# Tuning a nanobody against a bacterial DUF5619 protein

A tryptophan on a β-strand is the landmark of this site on a bacterial DUF5619 domain-containing protein. A run of hydrophobic residues leads up to it, and the surrounding helices and loops add aromatic and charged side chains.

Target sequence: MTACKALTREMLSKPIDVRSPSGTVDFQTARRLAEEKARERLAEPMLLAWYDREAGTYSPKVECCDEHKPGWLVYAESRGGDVTVSVDREAYVFVFRSGP

Starting nanobody (VHH): QVQLVESGGGLVQPGGSLRLSCAASGFTFSSDRIMTLGWFRQAPGQGLEAVAAISLYGGWIYYADSVKGRFTISRDNSKNTLYLQMNSLRAEDTAVYYCAASPTEPLEEPEDYEYWGQGTLVTVSS

Here is the predicted structure of the unmutated complex.
Amino acid sequence: MTACKALTREMLSKPIDVRSPSGTVDFQTARRLAEEKARERLAEPMLLAWYDREAGTYSPKVECCDEHKPGWLVYAESRGGDVTVSVDREAYVFVFRSGP
Amino acid sequence: QVQLVESGGGLVQPGGSLRLSCAASGFTFSSDRIMTLGWFRQAPGQGLEAVAAISLYGGWIYYADSVKGRFTISRDNSKNTLYLQMNSLRAEDTAVYYCAASPTEPLEEPEDYEYWGQGTLVTVSS
Repeated sequence: MTACKALTREMLSKPIDVRSPSGTVDFQTARRLAEEKARERLAEPMLLAWYDREAGTYSPKVECCDEHKPGWLVYAESRGGDVTVSVDREAYVFVFRSGP
Repeated sequence: QVQLVESGGGLVQPGGSLRLSCAASGFTFSSDRIMTLGWFRQAPGQGLEAVAAISLYGGWIYYADSVKGRFTISRDNSKNTLYLQMNSLRAEDTAVYYCAASPTEPLEEPEDYEYWGQGTLVTVSS
């Protein structure tokens, strides 16, 4: 009888923090900033999952039945997502892996 | 409302060529946040097989081993259209071909593509 929890920072594995210049950005700007940061560790970052706190949206839309983490995060980690970027204190979260 | 509509399928002889198109409409990257476009195919009695995919932002292109060197995925941003150029066609390429789109960058997993077209039939036969 485990309910899925809302994302908390403690669920993220070694997140890399990025602050936007204005502190409020749209999704595409946040994605670009996160990708730039991910390129410091990955030659061709591949976006596996993302989360937008204000809009309440995320991808992929997988079943959220993990006892401790949202389904999109579990999915990304199971697919080799080892670079996590948090933009503006989890206003957005992006999970990347190495590209093909 | 996002729509993907494939065209360009038909009957072709082995060794021939076809170019498939997928026209996207009602589709805005900022609103729907689409990151990847892809082509899948399904032969009679088979499951979906990833054929090719292109990231809109990540700069990568994927091809299934069975089509490498023969098929080319491309897009025309001004026409909001995805293409699949299919050369050196073989009988095993006979399938219904589907255009798909994803808000992340999956490679070959059809369940990770959120939007799908209705398909266009390609028959490779003498």

Nothing here has been tested at the bench, so all structures and effects on binding are a model's predictions. Numbering is sequential along each chain and follows no antibody scheme.

In the starting complex, the binder's CDR1 reaches that tryptophan, W50, along with target F27 and D52. CDR2 touches target R31 and P100, while CDR3 lies along the target strand from M46 to W50 and extends to Y75. Each variant makes one swap in the reference, meaning the best design so far.

## The central strand and the helix beside it

The first swap, E to R at position 105 in CDR3, is far inferior by the score. Binder E105 rests against target M46 and L47 and hydrogen-bonds to the L47 backbone through both its main chain and its side chain. With arginine, the model cannot place the nanobody reliably. A longer, positive side chain is probably a poor substitute for a hydrogen-bond acceptor here.

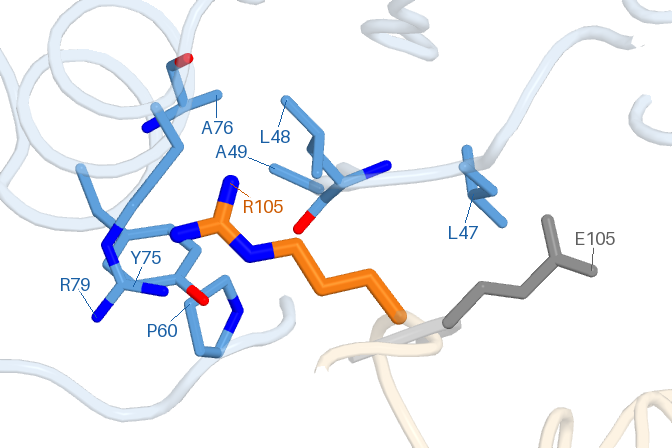
E to R at position 105, overlaid on the earlier design's pose, with the old side chain gray, the new one orange and target residues including L47, L48 and Y75 blue. Only one of the repeated predictions is pictured each time, with dashes for its possible hydrogen bonds; the description keeps to bonds found in a majority of the models.

Swapping Y to W at position 57 in CDR2 is computed to be favorable, and this variant becomes the reference. Either ring lies against target R31, though the broader indole may suit the flat arginine group better. Contacts also shift in CDR3: binder E105 gains a salt bridge to target R31, and binder P106 settles against target M46 and L48 as binder L107 leaves M46. The benefit may therefore be partly indirect.

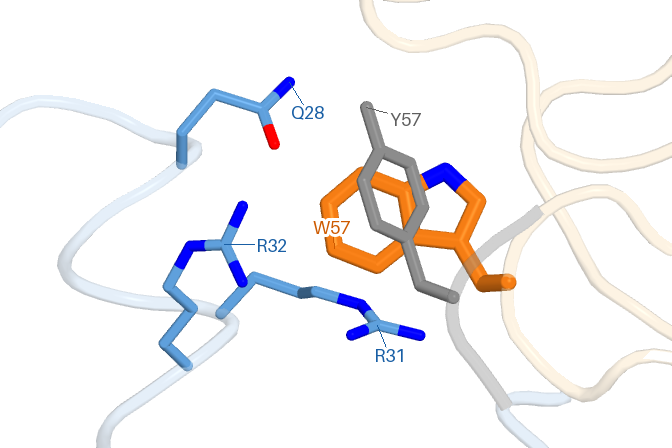
Y to W at position 57, beside target Q28, R31 and R32.

## The aromatic patch and the charged rim

In CDR1, R to K at position 33 is computed to be strongly unfavorable. Binder R33 lies against target F27 and W50 and forms a salt bridge with D52. Lysine keeps all of this and adds a hydrogen bond to target T57, so the contacts do not explain the drop. Arginine's planar head may fit beside aromatic rings in a way that lysine's amine cannot.

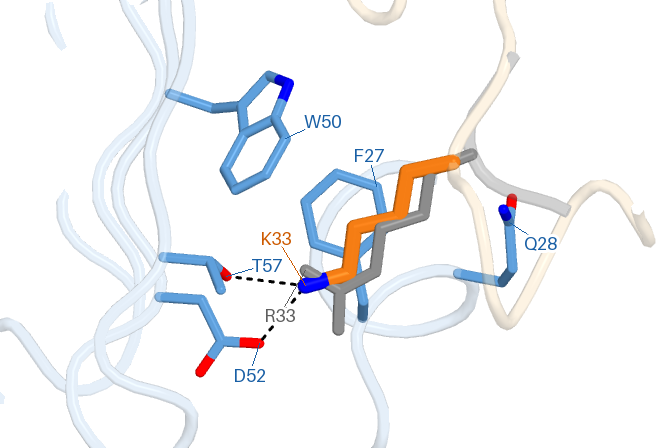
R to K at position 33, among target F27, W50, D52 and T57.

At the same site, R to T at position 33 is far inferior by the score. The model finds no dependable arrangement for this complex, leaving no new contacts to inspect. Threonine is short and neutral, so it presumably can neither cover target F27 and W50 nor balance the charge of D52.

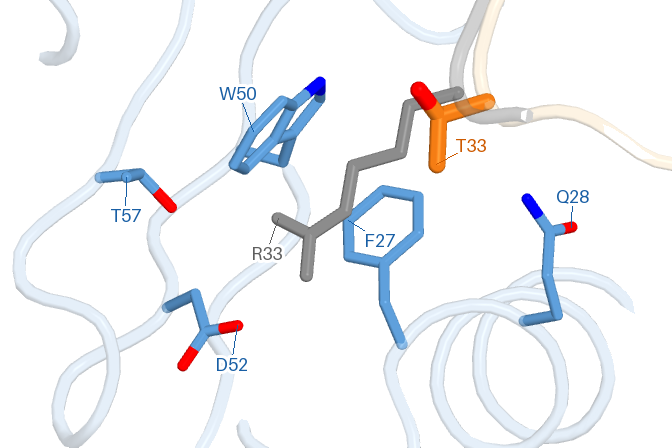
R to T at position 33, with target F27, W50 and D52.

The variant with E to D at position 111 in CDR3 is inferior by the score. In the reference, binder E111 leans on target Y75 and pairs with R79, whereas aspartate makes no lasting contact with the target. The charge is unchanged, which suggests that losing one methylene puts these partners out of reach.

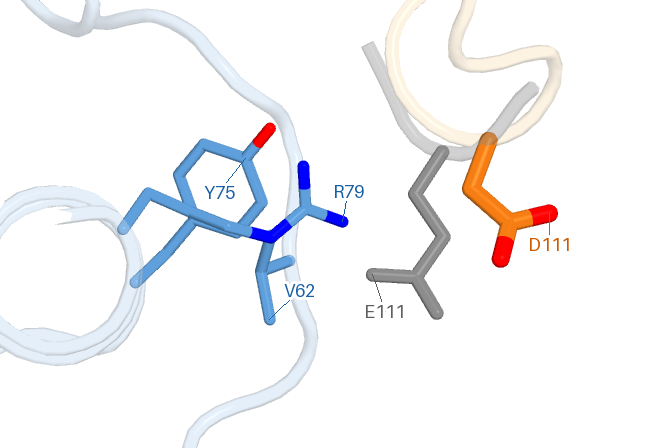
E to D at position 111, near target V62, Y75 and R79.

Further along CDR3, E to W at position 114 is computed to be unfavorable. Binder E114 both touches target K61 and forms a salt bridge with it. Tryptophan stays against K61 and hydrogen-bonds to target S59, while binder E111 gains a hydrogen bond to target Y75. These additions apparently do not repay the lost charge pair.

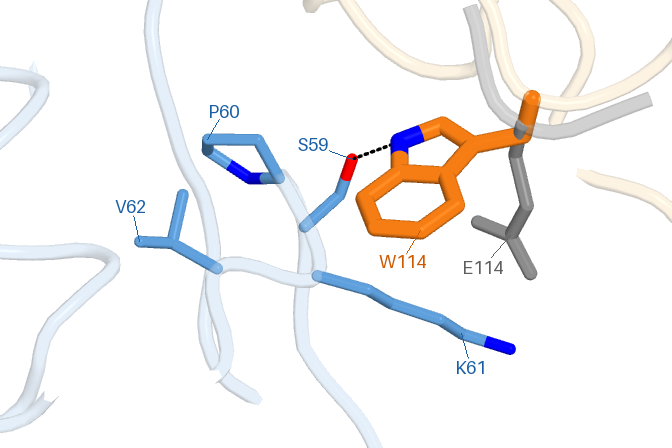
E to W at position 114, alongside target S59, P60, K61 and V62.

Changing E to D at position 114 gives a variant far inferior by the score. Aspartate still touches target K61, but the salt bridge is gone. A negative charge seems useful here only on a side chain long enough to bring it to the lysine's tip.

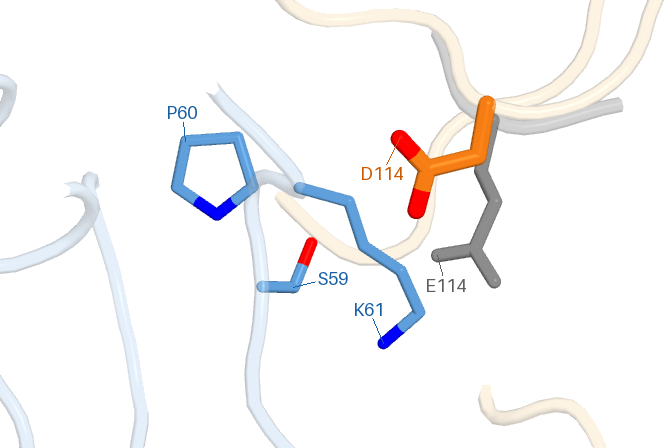
E to D at position 114, beside target S59, P60 and K61.

Back in CDR1, R to I at position 33 is computed to be unfavorable. Isoleucine keeps the contact with target F27 but gives up W50 and the salt bridge to D52. A purely hydrophobic side chain appears to do only part of arginine's job.

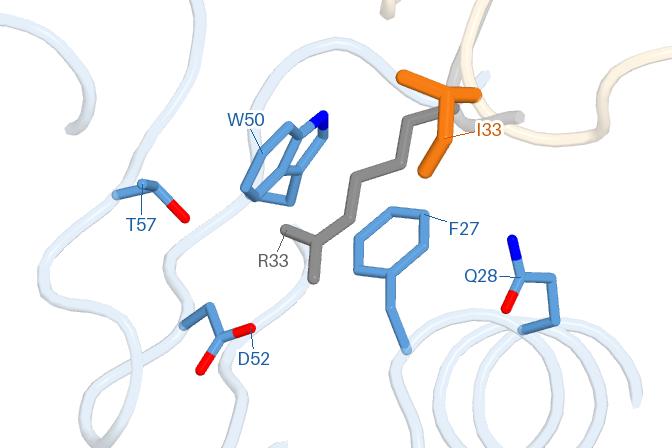
R to I at position 33, with target F27, W50 and D52.

## The surface beneath CDR3

The swap of D to Y at position 112 in CDR3 is superior by the score, and it joins W57 in the reference. Aspartate touches and hydrogen-bonds to target Y75. Tyrosine gives up that bond but spreads across target L48, P60 and Y75. Leucine, proline and an aromatic ring make a largely nonpolar surface, which plausibly suits another ring better than a small charged group.

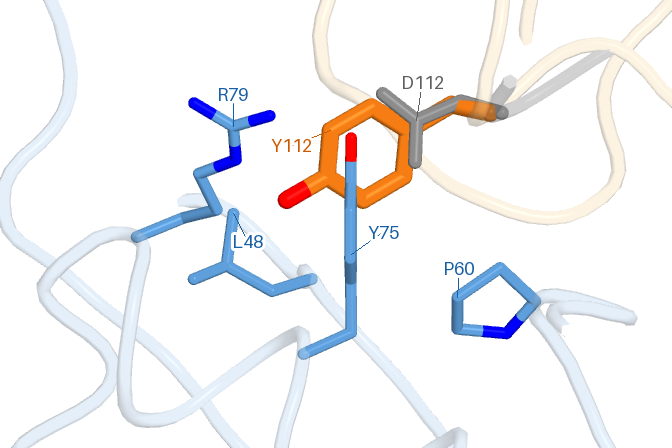
D to Y at position 112, among target L48, P60, Y75 and R79.

Against this reference, E to W at position 105 is computed to be highly unfavorable. The main-chain hydrogen bond to target L47 survives, but the side chain loses its own bond and its packing there, resting on target M46 instead. CDR3 picks up contacts with target M46, A49 and Y75, while binder M35 leaves target F27 and R31 and binder W60 leaves target M46. The bulky ring seems to disturb the fit well beyond its own position.

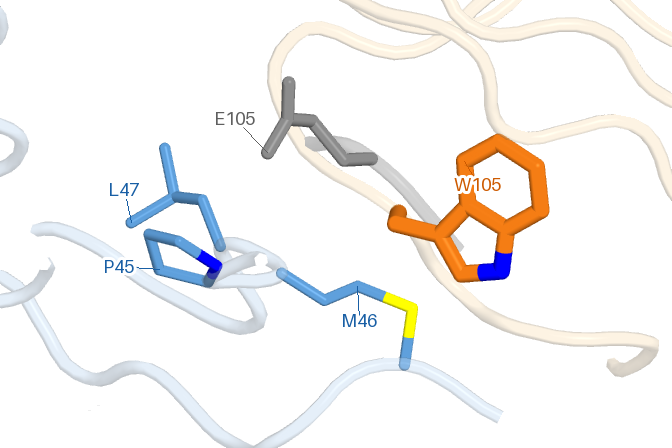
E to W at position 105, next to target P45, M46 and L47.

Repeated with Y112 in place, E to D at position 114 is inferior by the score. The salt bridge to target K61 again disappears, although the residues still touch. Aspartate now hydrogen-bonds to target S59, and binder E111 to target Y75, but binder R33 slips off target W50 and binder W57 off target R31. The penalty is milder in this background, yet it again points to the value of the salt bridge.

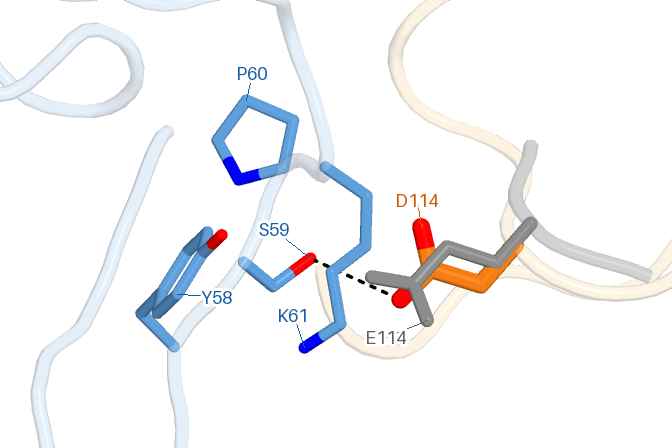
E to D at position 114, with target Y58, S59, P60 and K61.

A variant carrying E to V at position 105 is far inferior by the score. No trustworthy model of the complex emerges. Valine's side chain cannot hydrogen-bond to the backbone of target L47, and losing that acceptor is a plausible problem shared with the arginine and tryptophan variants.

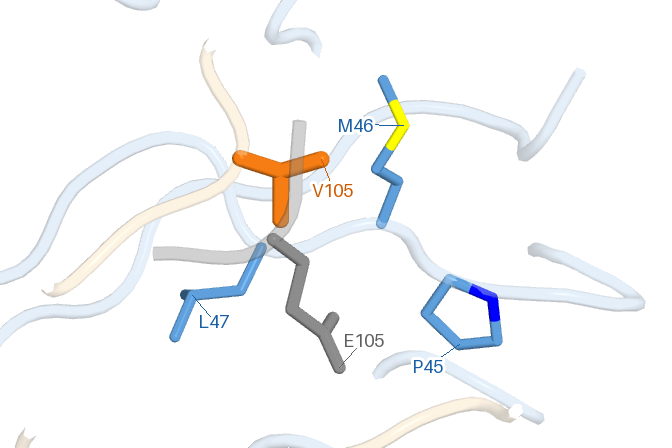
E to V at position 105, near target P45, M46 and L47.

One residue earlier in CDR3, T to H at position 104 is computed to be unfavorable. Threonine sits against target L48 and S59. Histidine keeps these, extends to target P60 and Y75, and hydrogen-bonds to S59 and Y75, while binder L107 and E109 also gain contacts. However, binder P103 loses its packing against target W50, binder P106 leaves target M46, and binder W60 loses a hydrogen bond to target E44. The larger side chain may win local contacts by displacing its neighbors.

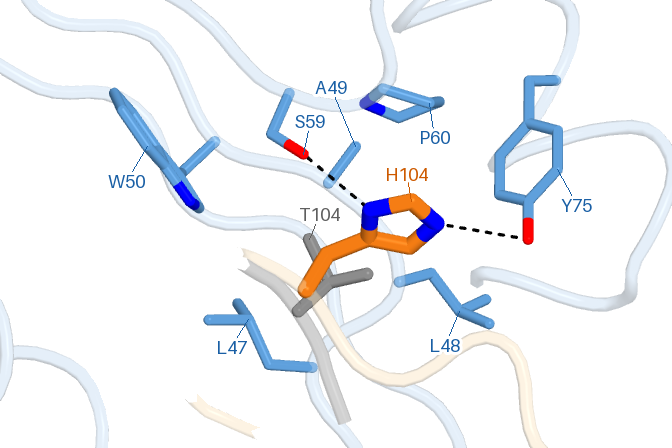
T to H at position 104, surrounded by target L48, W50, S59, P60 and Y75.

## The flanks of the strand

In CDR1, R to M at position 33 is far inferior by the score. Methionine is long and flexible, yet it retains only target F27, losing W50 and the salt bridge to D52. The hydrogen bond from binder W60 to target E44 also goes. Taken with the lysine variant, this suggests that neither length nor charge is enough without arginine's shape.

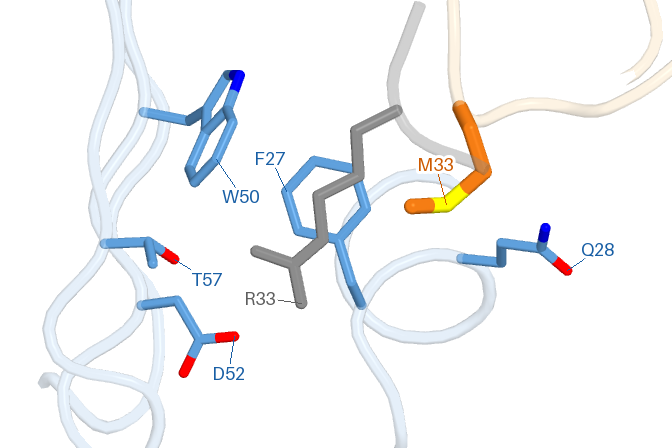
R to M at position 33, beside target F27, W50 and D52.

Swapping Y to Q at position 112 is computed to be unfavorable. Glutamine hydrogen-bonds to target Y75 and the L48 backbone and still touches Y75, but it no longer covers L48 and P60. As with the original aspartate, polar bonds appear to be worth less on this surface than a ring's broad contact.

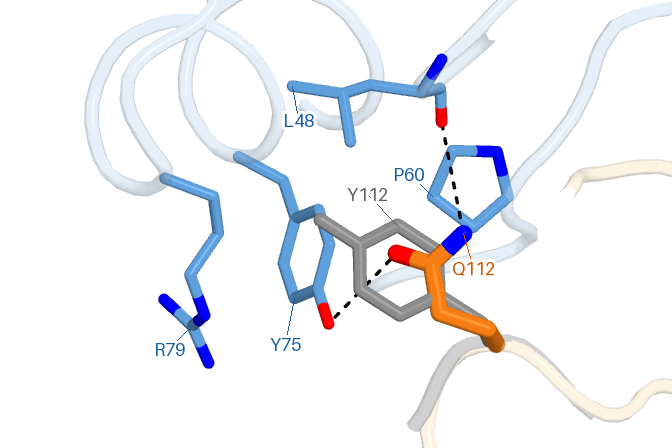
Y to Q at position 112, with target L48, P60, Y75 and R79.

In CDR2, G to R at position 58 is superior by the score and is carried into the reference. Glycine has no persistent contact with the target. Arginine forms salt bridges with target E35 and E44 and hydrogen-bonds to the P45 backbone, and binder E111 gains a hydrogen bond to target Y75. In exchange, the new charge sits near the positive target R39, and contacts are lost between binder W57 and target R31, and between binder T104 and target S59. Binder W60 also gives up its hydrogen bond to target E44. Engaging the acidic patch seems to outweigh these costs.

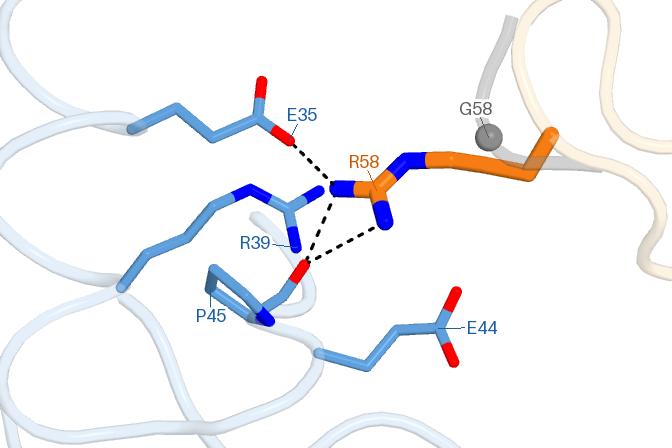
G to R at position 58, among target E35, R39, E44 and P45.

## The interface as a whole

The best design combines Y to W at position 57, G to R at position 58 and D to Y at position 112. It is far superior to the starting nanobody by the score, and its interface is predicted with confidence.

Final sequence: QVQLVESGGGLVQPGGSLRLSCAASGFTFSSDRIMTLGWFRQAPGQGLEAVAAISLWRGWIYYADSVKGRFTISRDNSKNTLYLQMNSLRAEDTAVYYCAASPTEPLEEPEYYEYWGQGTLVTVSS

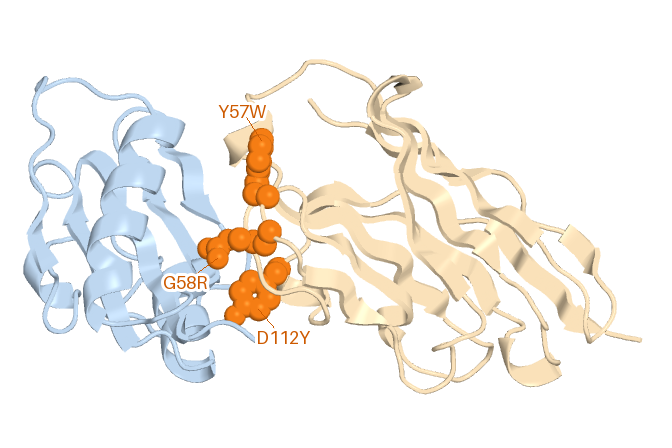
The whole final complex, with the target pale blue, the binder pale orange and the side chains that differ from the start shown as orange spheres.

The predictions favor a binder whose CDR3 follows the target's hydrophobic strand. Binder P103 hydrogen-bonds to target W50, binder P106 covers target M46 and L48, and glutamate at position 105 holds the backbone of target L47. A compact threonine is preferred to histidine at position 104. In CDR1, position 33 calls for arginine, which spans target F27, W50 and D52. Binder M35 and W60 add packing, though no variant tests them.

Around this core, the model prefers an aromatic ring at position 112 over target L48, P60 and Y75, and arginine at position 58 facing target E35 and E44. It favors glutamate's reach at position 111 for target Y75 and at position 114 for target K61. Tryptophan is favored over tyrosine at position 57, although its direct contact does not persist in the final design.

The predictions argue against replacing binder R33 or E105, shortening the glutamates at positions 111 and 114, or trading nonpolar packing and a well-placed salt bridge for extra hydrogen bonds.